Changing a minibinder against an archaeal phosphatase

The starting design is a 92-residue minibinder that rests its first two helices, and the loop between them, on a low molecular weight phosphatase family protein from Candidatus Aenigmatarchaeota archaeon.

Starting design: MSEEKRKKLEDLLYFLEMAYQLYEPEEGPYTEEFEEELKKLVEEDILPAIEEIIEKIEGVNKEELEEIYELAKDPENIEKALKKFRKLLKRA

Target: MKKKTILFVCRGNRFRSRIAEEIFNKNAPKDFVARSAGIQYQRYNDRATPIVLRELDIKMNMRKPQKVTKQMLDKASRIIVFPGVSISKNADFWSVKDCHAGDISCIRKGRKQIEKHVKKLLTEIKP

Co-folded model of the target and the binder:
């Protein structure tokens, strides 16, 4: 069975969209998978991102941040964007602010906001 | 080279770069607690991932990879480990 893709897009794929992807995939129904990307190139994940995910017992896939592609946008069943992102496709919006690099207090707060959004999304897509 | 070998080499490069970046604070607020968590992340997650890749990868000099790993275990030698690995990649 081909899975439906939820695509999270933030500015750099260093923090918000990566956290959303990881939290979603930990709890995803069998027919859904999350991916994530950013609208600009970044070389490294935010240093705090894996740490705040470990607080949820999530071992983050330590892959590089990736820039969003047309293929990703076209394949996604649902696209969710964060502040600072404009794309040419319909998308849902999650109002979670960016943080300065390594600001773990700010990033932890954003993670908690994302947890609530993901919980609501999971409720909406479950039969 | 096989796609599996190339992917393992790319992952290994990324993990070494990640360890380097995590040990070398460049931007953002500094706290001793945050730096302790970064050290734990490298020791508990990154280094074991590197070791697993080295153990499983084929067609690469294992002795040279083990030397790189031993260097990477020491924060003061992580840059040296990364440089040594990049030289290995040029030959592969």
């Amino acid at each position: 069975m081909k899975k439906k893709t939820i695509l999270f897009v933030c500015r750099g794929n260093r923090f918000r969209s990566r956290i959303a992807e990881e939290i979603f995939n930990k709890n995803a129904p069998k027919d859904f998978v999350a991916r994530s990307a950013g609208i600009q190139y970044q070389r490294y994940n935010d240093r705090a991102t894996p740490i705040v995910l470990r607080e949820l017992d999530i071992k983050m896939n330590m892959r590089k941040p990736q820039k969003v592609t047309k293929q990703m946008l076209d394949k996604a069943s649902r696209i969710i964007v964060f502040p600072g992102v404009s794309i040419s496709k319909n998308a849902d919006f999650w109002s979670v602010k960016d943080c300065h690099a390594g600001d773990i207090s700010c990033i932890r707060k954003g993670r908690k906001q994302i947890e609530k959004h993901v919980k609501k999304l999971l409720t909406e897509i479950k039969p | 080279m096989s796609e599996e070998k190339r992917k393992k080499l790319e992952d290994l490069l990324y993990f070494l770069e990640m360890a380097y970046q995590l040990y070398e604070p460049e931007e953002g607020p500094y706290t001793e607690e945050f730096e302790e968590e970064l050290k734990k992340l490298v020791e508990e997650d990154i280094l074991p991932a590197i070791e697993e890749i080295i153990e499983k990868i084929e067609g690469v000099n294992k002795e040279e990879l083990e030397e790189i790993y031993e260097l990477a275990k020491d924060p003061e030698n992580i840059e040296k480990a990364l440089k040594k690995f990049r030289k290995l990649l040029k030959r592969a």

The binder's helix 1 lies along target loops bearing R43, Y44, R47 and M62 to K64. Helix 2 covers target P50, I51 and I104 and offers acidic side chains to target R47 and R54. All structures and binding effects here are computed, not measured in a laboratory. Each variant is made from, and compared with, the best design so far, called the incumbent.

What does P25A do in the binder's loop? It is computed to be unfavorable. The proline only grazes target R47, yet with alanine the binder cannot be placed reliably. Proline's rigidity may help shape the loop.

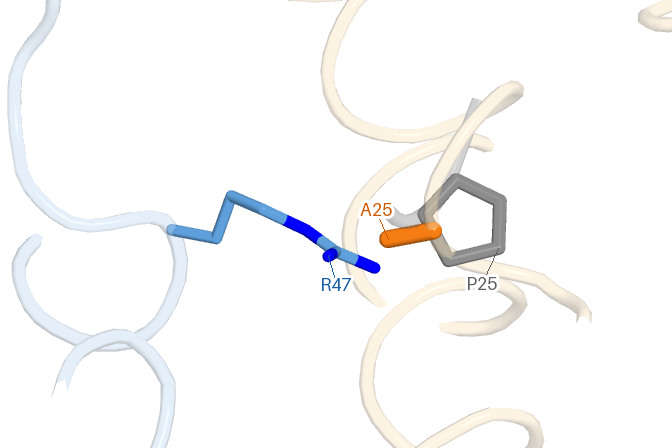
P25A overlaid on the earlier pose near target R47, with the old side chain gray, the new one orange and the target blue. In every panel, a dashed line is a polar contact in that particular model; the description keeps to bonds found in a majority of the models.

How does L38D fare in helix 2? It scores below the incumbent. Leucine lies against target R47 and I51, while the aspartate variant has no dependable pose. An acid could pair with arginine, but it probably makes a poor neighbor for the nonpolar isoleucine.

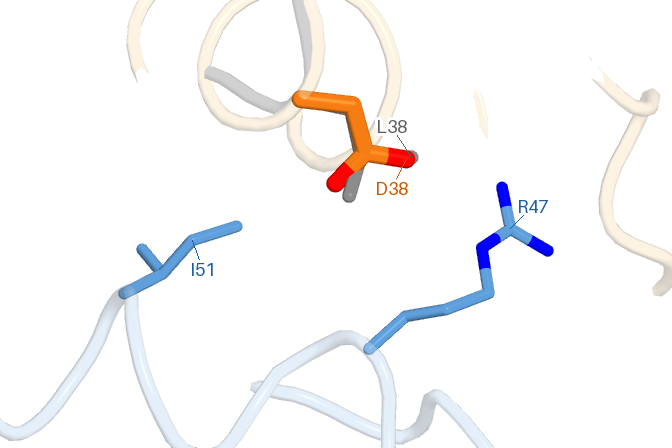
L38D overlaid on the earlier pose, with target R47 and I51.

What about Y14T in helix 1? This variant is expected to be a weaker binder. Tyrosine hydrogen-bonds to the backbone of target M62 and rests against M62, R63 and K64. Threonine keeps a hydroxyl but likely lacks the reach, and the binder's placement becomes uncertain.

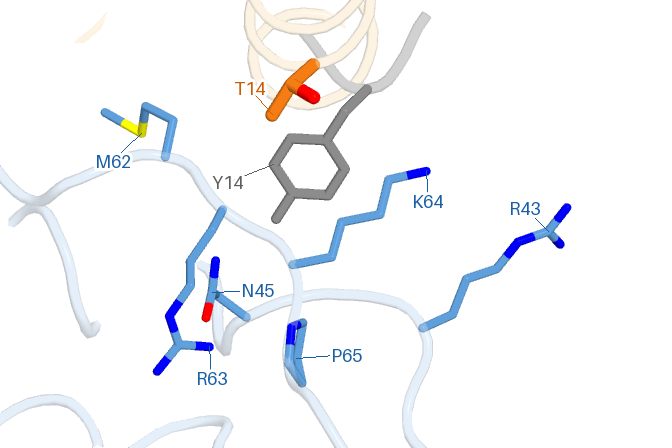
Y14T with target R43, N45 and M62 to P65.

Does D45E in helix 2 make a difference? It is predicted to be damaging. Aspartate forms a salt bridge with target R54 and touches K59, whereas glutamate yields no clear pose. The charge is the same, which suggests that side-chain length matters.

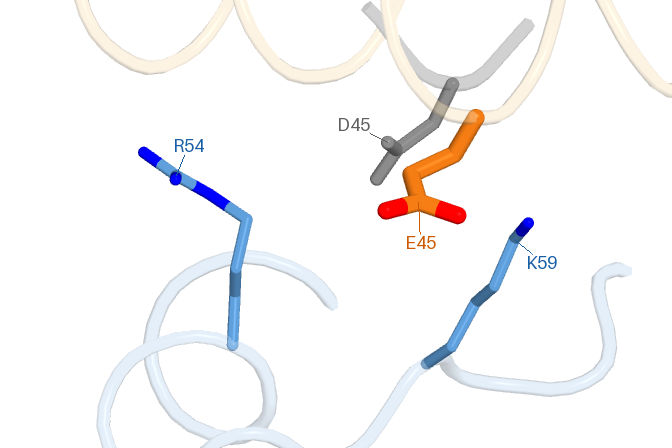
D45E with target R54 and K59.

What follows from E24N in the loop? It scores above the starting design and becomes the incumbent. Neither side chain holds a steady contact with the target, so the benefit is probably indirect. Binder P25 now settles against target R47, while binder E35 loses its salt bridge to that arginine and L38 stops touching it.

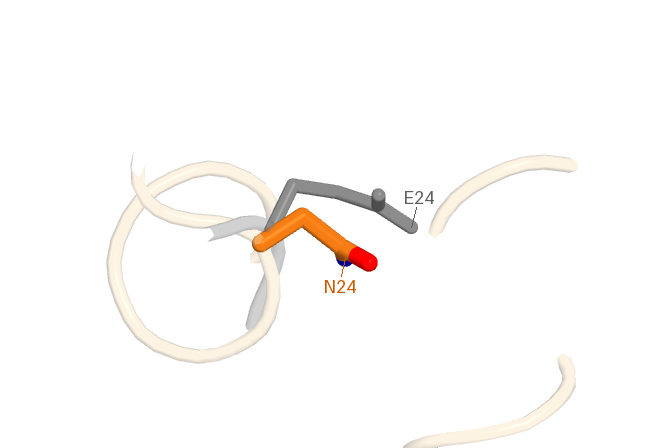
E24N, with no target residue near enough to draw.

With N24 carried forward, how does G28I do in the same loop? The change is computed to be unfavorable. Glycine brushes target R47 and A101, isoleucine brushes only A101, and binder P25 comes away from R47. A branched residue may restrict a bend that glycine allows.

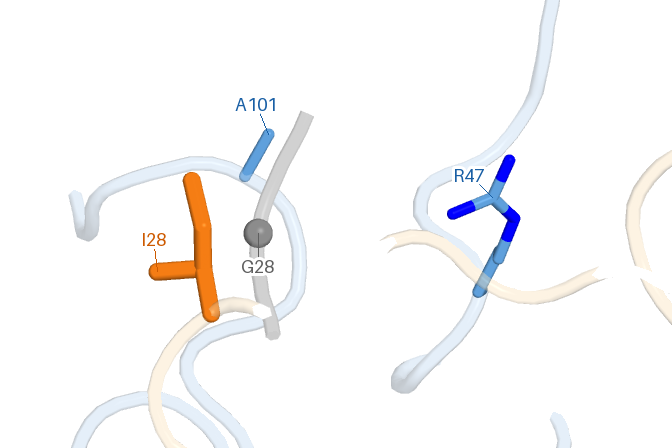
G28I with target R47 and A101.

What happens with E17L in helix 1? Weaker binding is expected. Glutamate makes a salt bridge with target R43 and both touches and hydrogen-bonds to Y44. Leucine can make neither polar interaction, which may be why no reliable pose emerges.

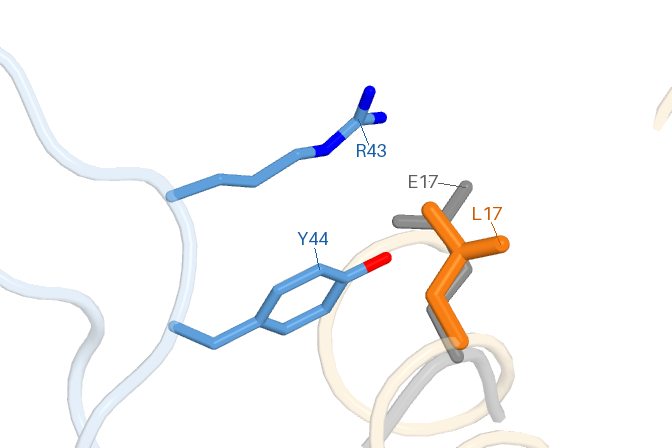
E17L with target R43 and Y44.

How does helix 2 take K40G? The variant scores far below the incumbent. Lysine only skims target R54, yet without it the binder's position is unresolved. Glycine can destabilize a helix, but the contacts do not explain so large a loss.

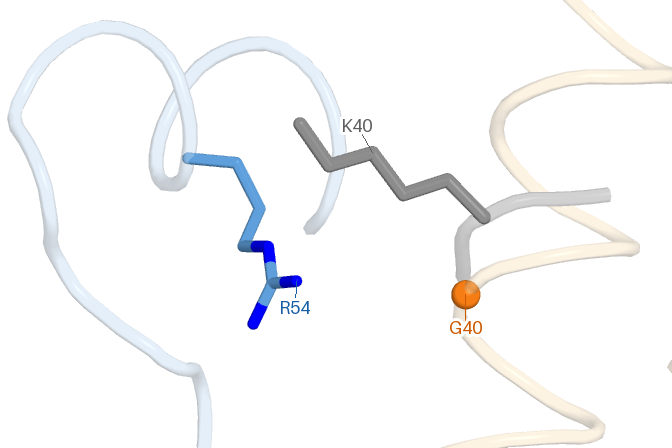
K40G overlaid on the earlier pose, with target R54.

And K40E at the same position? It too is predicted to be very damaging, again without a trustworthy pose. Glutamate suits helices and might have attracted target R54, so helix flexibility cannot account for both results. Both changes remove a positive charge, which may help balance this very acidic binder helix.

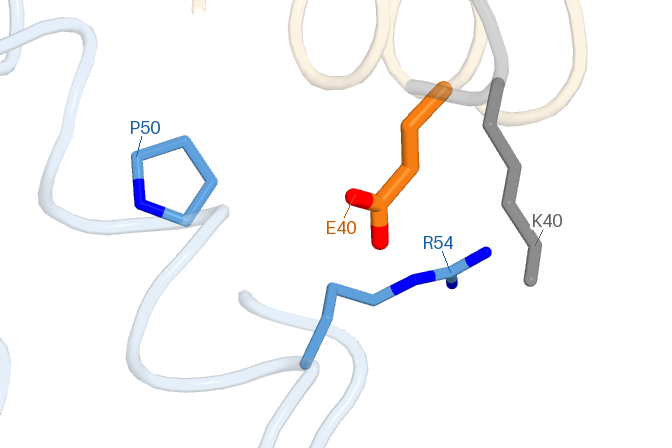
K40E overlaid on the earlier pose, with target P50 and R54.

What does F34R do earlier in helix 2? It is computed to be strongly unfavorable. In the incumbent, the ring leans on target I104. Arginine leaves the placement in doubt, plausibly because it brings a positive charge to a nonpolar spot on an already arginine-rich surface.

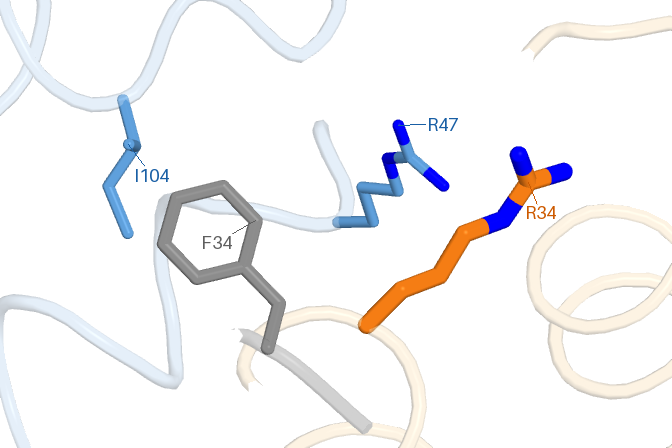
F34R overlaid on the earlier pose, with target R47 and I104.

Back in helix 1, how does Y14V compare? It scores below the incumbent. The tyrosine now lies against target Y44, R63 and K64 and hydrogen-bonds to N45, while valine gives no settled pose. Short, branched replacements lose with or without a hydroxyl, so the ring's reach appears to matter.

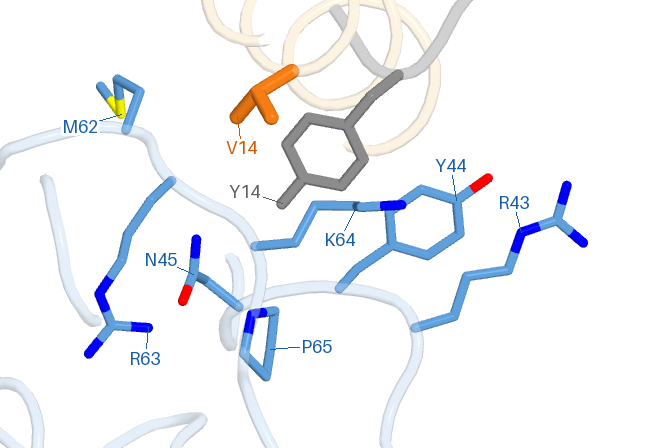
Y14V with target R43 to N45 and M62 to P65.

What is the effect of L41M in helix 2? The variant is expected to bind more weakly. Leucine sits against target P50, and with methionine the docking is uncertain. Both are nonpolar, so leucine's branched, less flexible shape may be the difference.

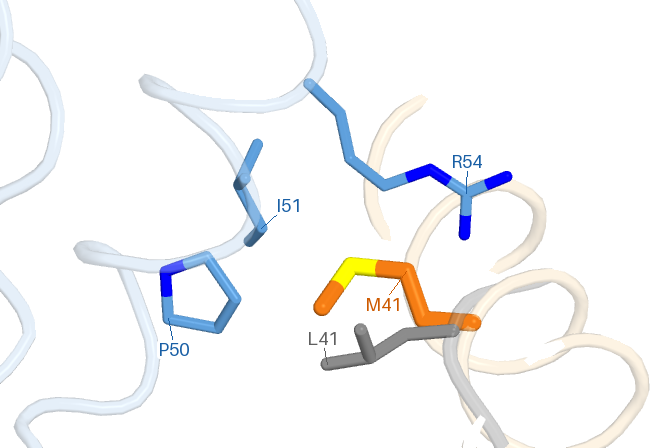
L41M with target P50, I51 and R54.

How does L22F fare in helix 1? It is predicted to be advantageous and joins E24N in the incumbent. Leucine touches target R47, while the larger ring reaches both R47 and P50, probably filling the space better. Binder Q21 gains a backbone hydrogen bond to target R47, binder P29 meets target A101, and binder L41 meets target R54, although binder P25 loses its contact with R47.

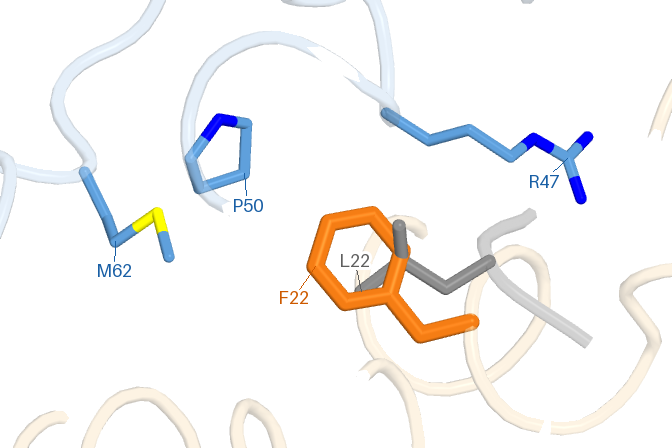
L22F with target R47, P50 and M62.

What comes of Y30F in the loop? It is computed to be unfavorable. Tyrosine contacts target R47, I51, G102 and I104, but phenylalanine keeps only G102. The hydroxyl may help position the ring, although no hydrogen bond from it to the target is seen.

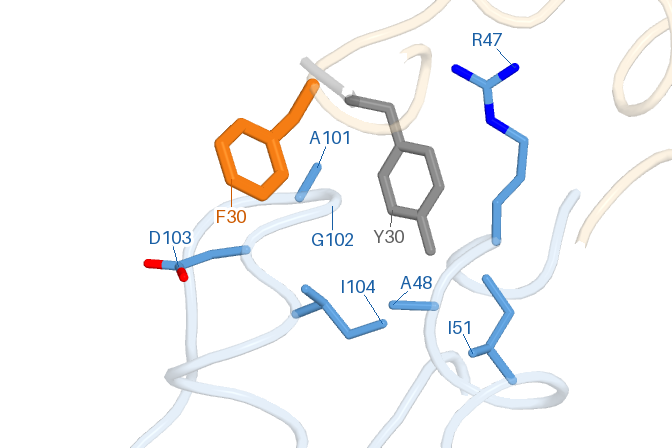
Y30F with target R47, A48, I51 and A101 to I104.

What about F15K in helix 1? It scores far above the incumbent and is carried forward. Both side chains touch target M62, but the binder shifts. Binder Y14 gains a hydrogen bond to the backbone of target N45 and a contact with M62, and binder M18 meets target Y44. The hydrogen bonds from binder E17 to target Y44 and from binder Q21 to target R47 disappear, as does binder P29's contact with target A101. Lysine's hydrocarbon stem can still lie against methionine, and the gain may come from reseating the helix.

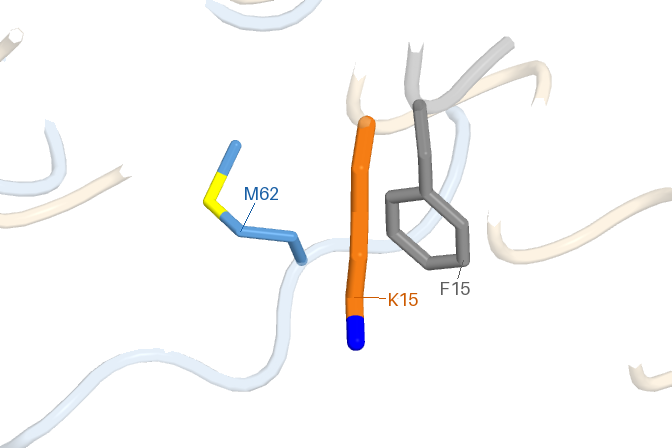
F15K with target M62.

What does D45A do in helix 2? A much weaker binder is expected. The aspartate now pairs with target K59, and alanine removes that charge, leaving no dependable pose. Taken with D45E, this suggests a need for both the acid and its short reach.

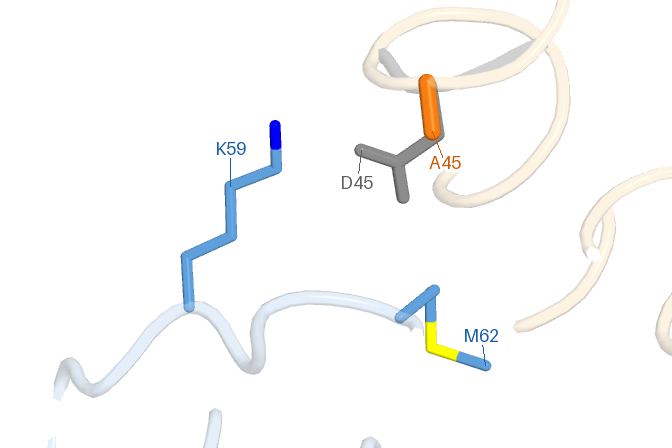
D45A overlaid on the earlier pose, with target K59 and M62.

How does F22Q compare in helix 1? It scores below the incumbent. Glutamine keeps the contact and backbone hydrogen bond with target R47 and adds a bond to that residue's backbone, while binder E33 meets target I104. However, binder M18 leaves R47, and binder E27 loses its salt bridge to target R14, along with a close approach to the like-charged D46. The extra hydrogen bond apparently does not make up for the ring and the contacts lost elsewhere.

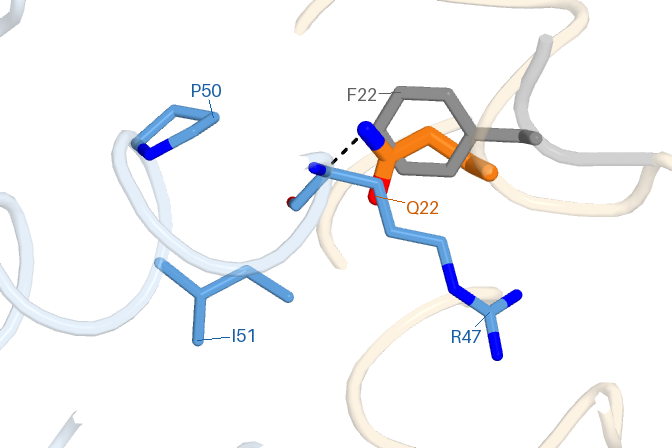
F22Q with target R47, P50 and I51.

The best design carries F15K+L22F+E24N. It scores far above the start, and its interface is predicted with confidence.

Final design: MSEEKRKKLEDLLYKLEMAYQFYNPEEGPYTEEFEEELKKLVEEDILPAIEEIIEKIEGVNKEELEEIYELAKDPENIEKALKKFRKLLKRA

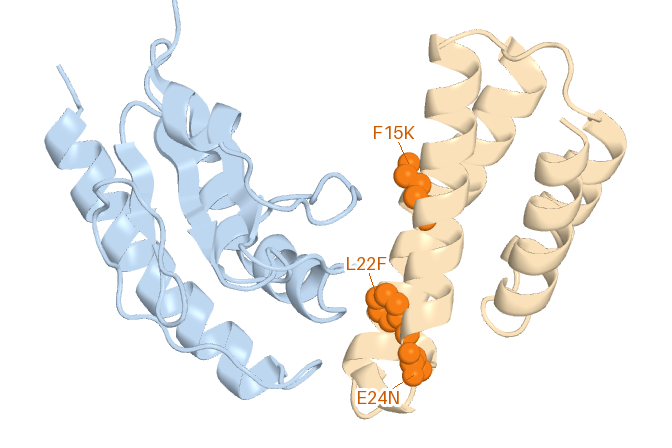
The final complex, with the target pale blue, the binder pale orange and the side chains changed by F15K+L22F+E24N as orange spheres.

The predictions favor a binder that lays aromatic and nonpolar side chains on this target and meets its basic residues with acids. In helix 1, that means tyrosine at 14 against target Y44, N45 and M62 to K64, phenylalanine at 22 against target R47, glutamate at 17 for target R43, and lysine over phenylalanine at 15. In helix 2, they favor phenylalanine at 34 beside target A48 and I51, leucine at 41, aspartate at 45 for target K59, and lysine at 40 despite its nearness to target R54. The binder's loop does best with N24, P25, G28 and Y30.

The predictions disfavor shortening binder Y14, putting charge at the nonpolar positions 34 and 38, and removing the charges of E17, K40 or D45. Even conservative changes such as D45E, L41M and Y30F are computed to be unfavorable, so shape seems to count as well as chemical class.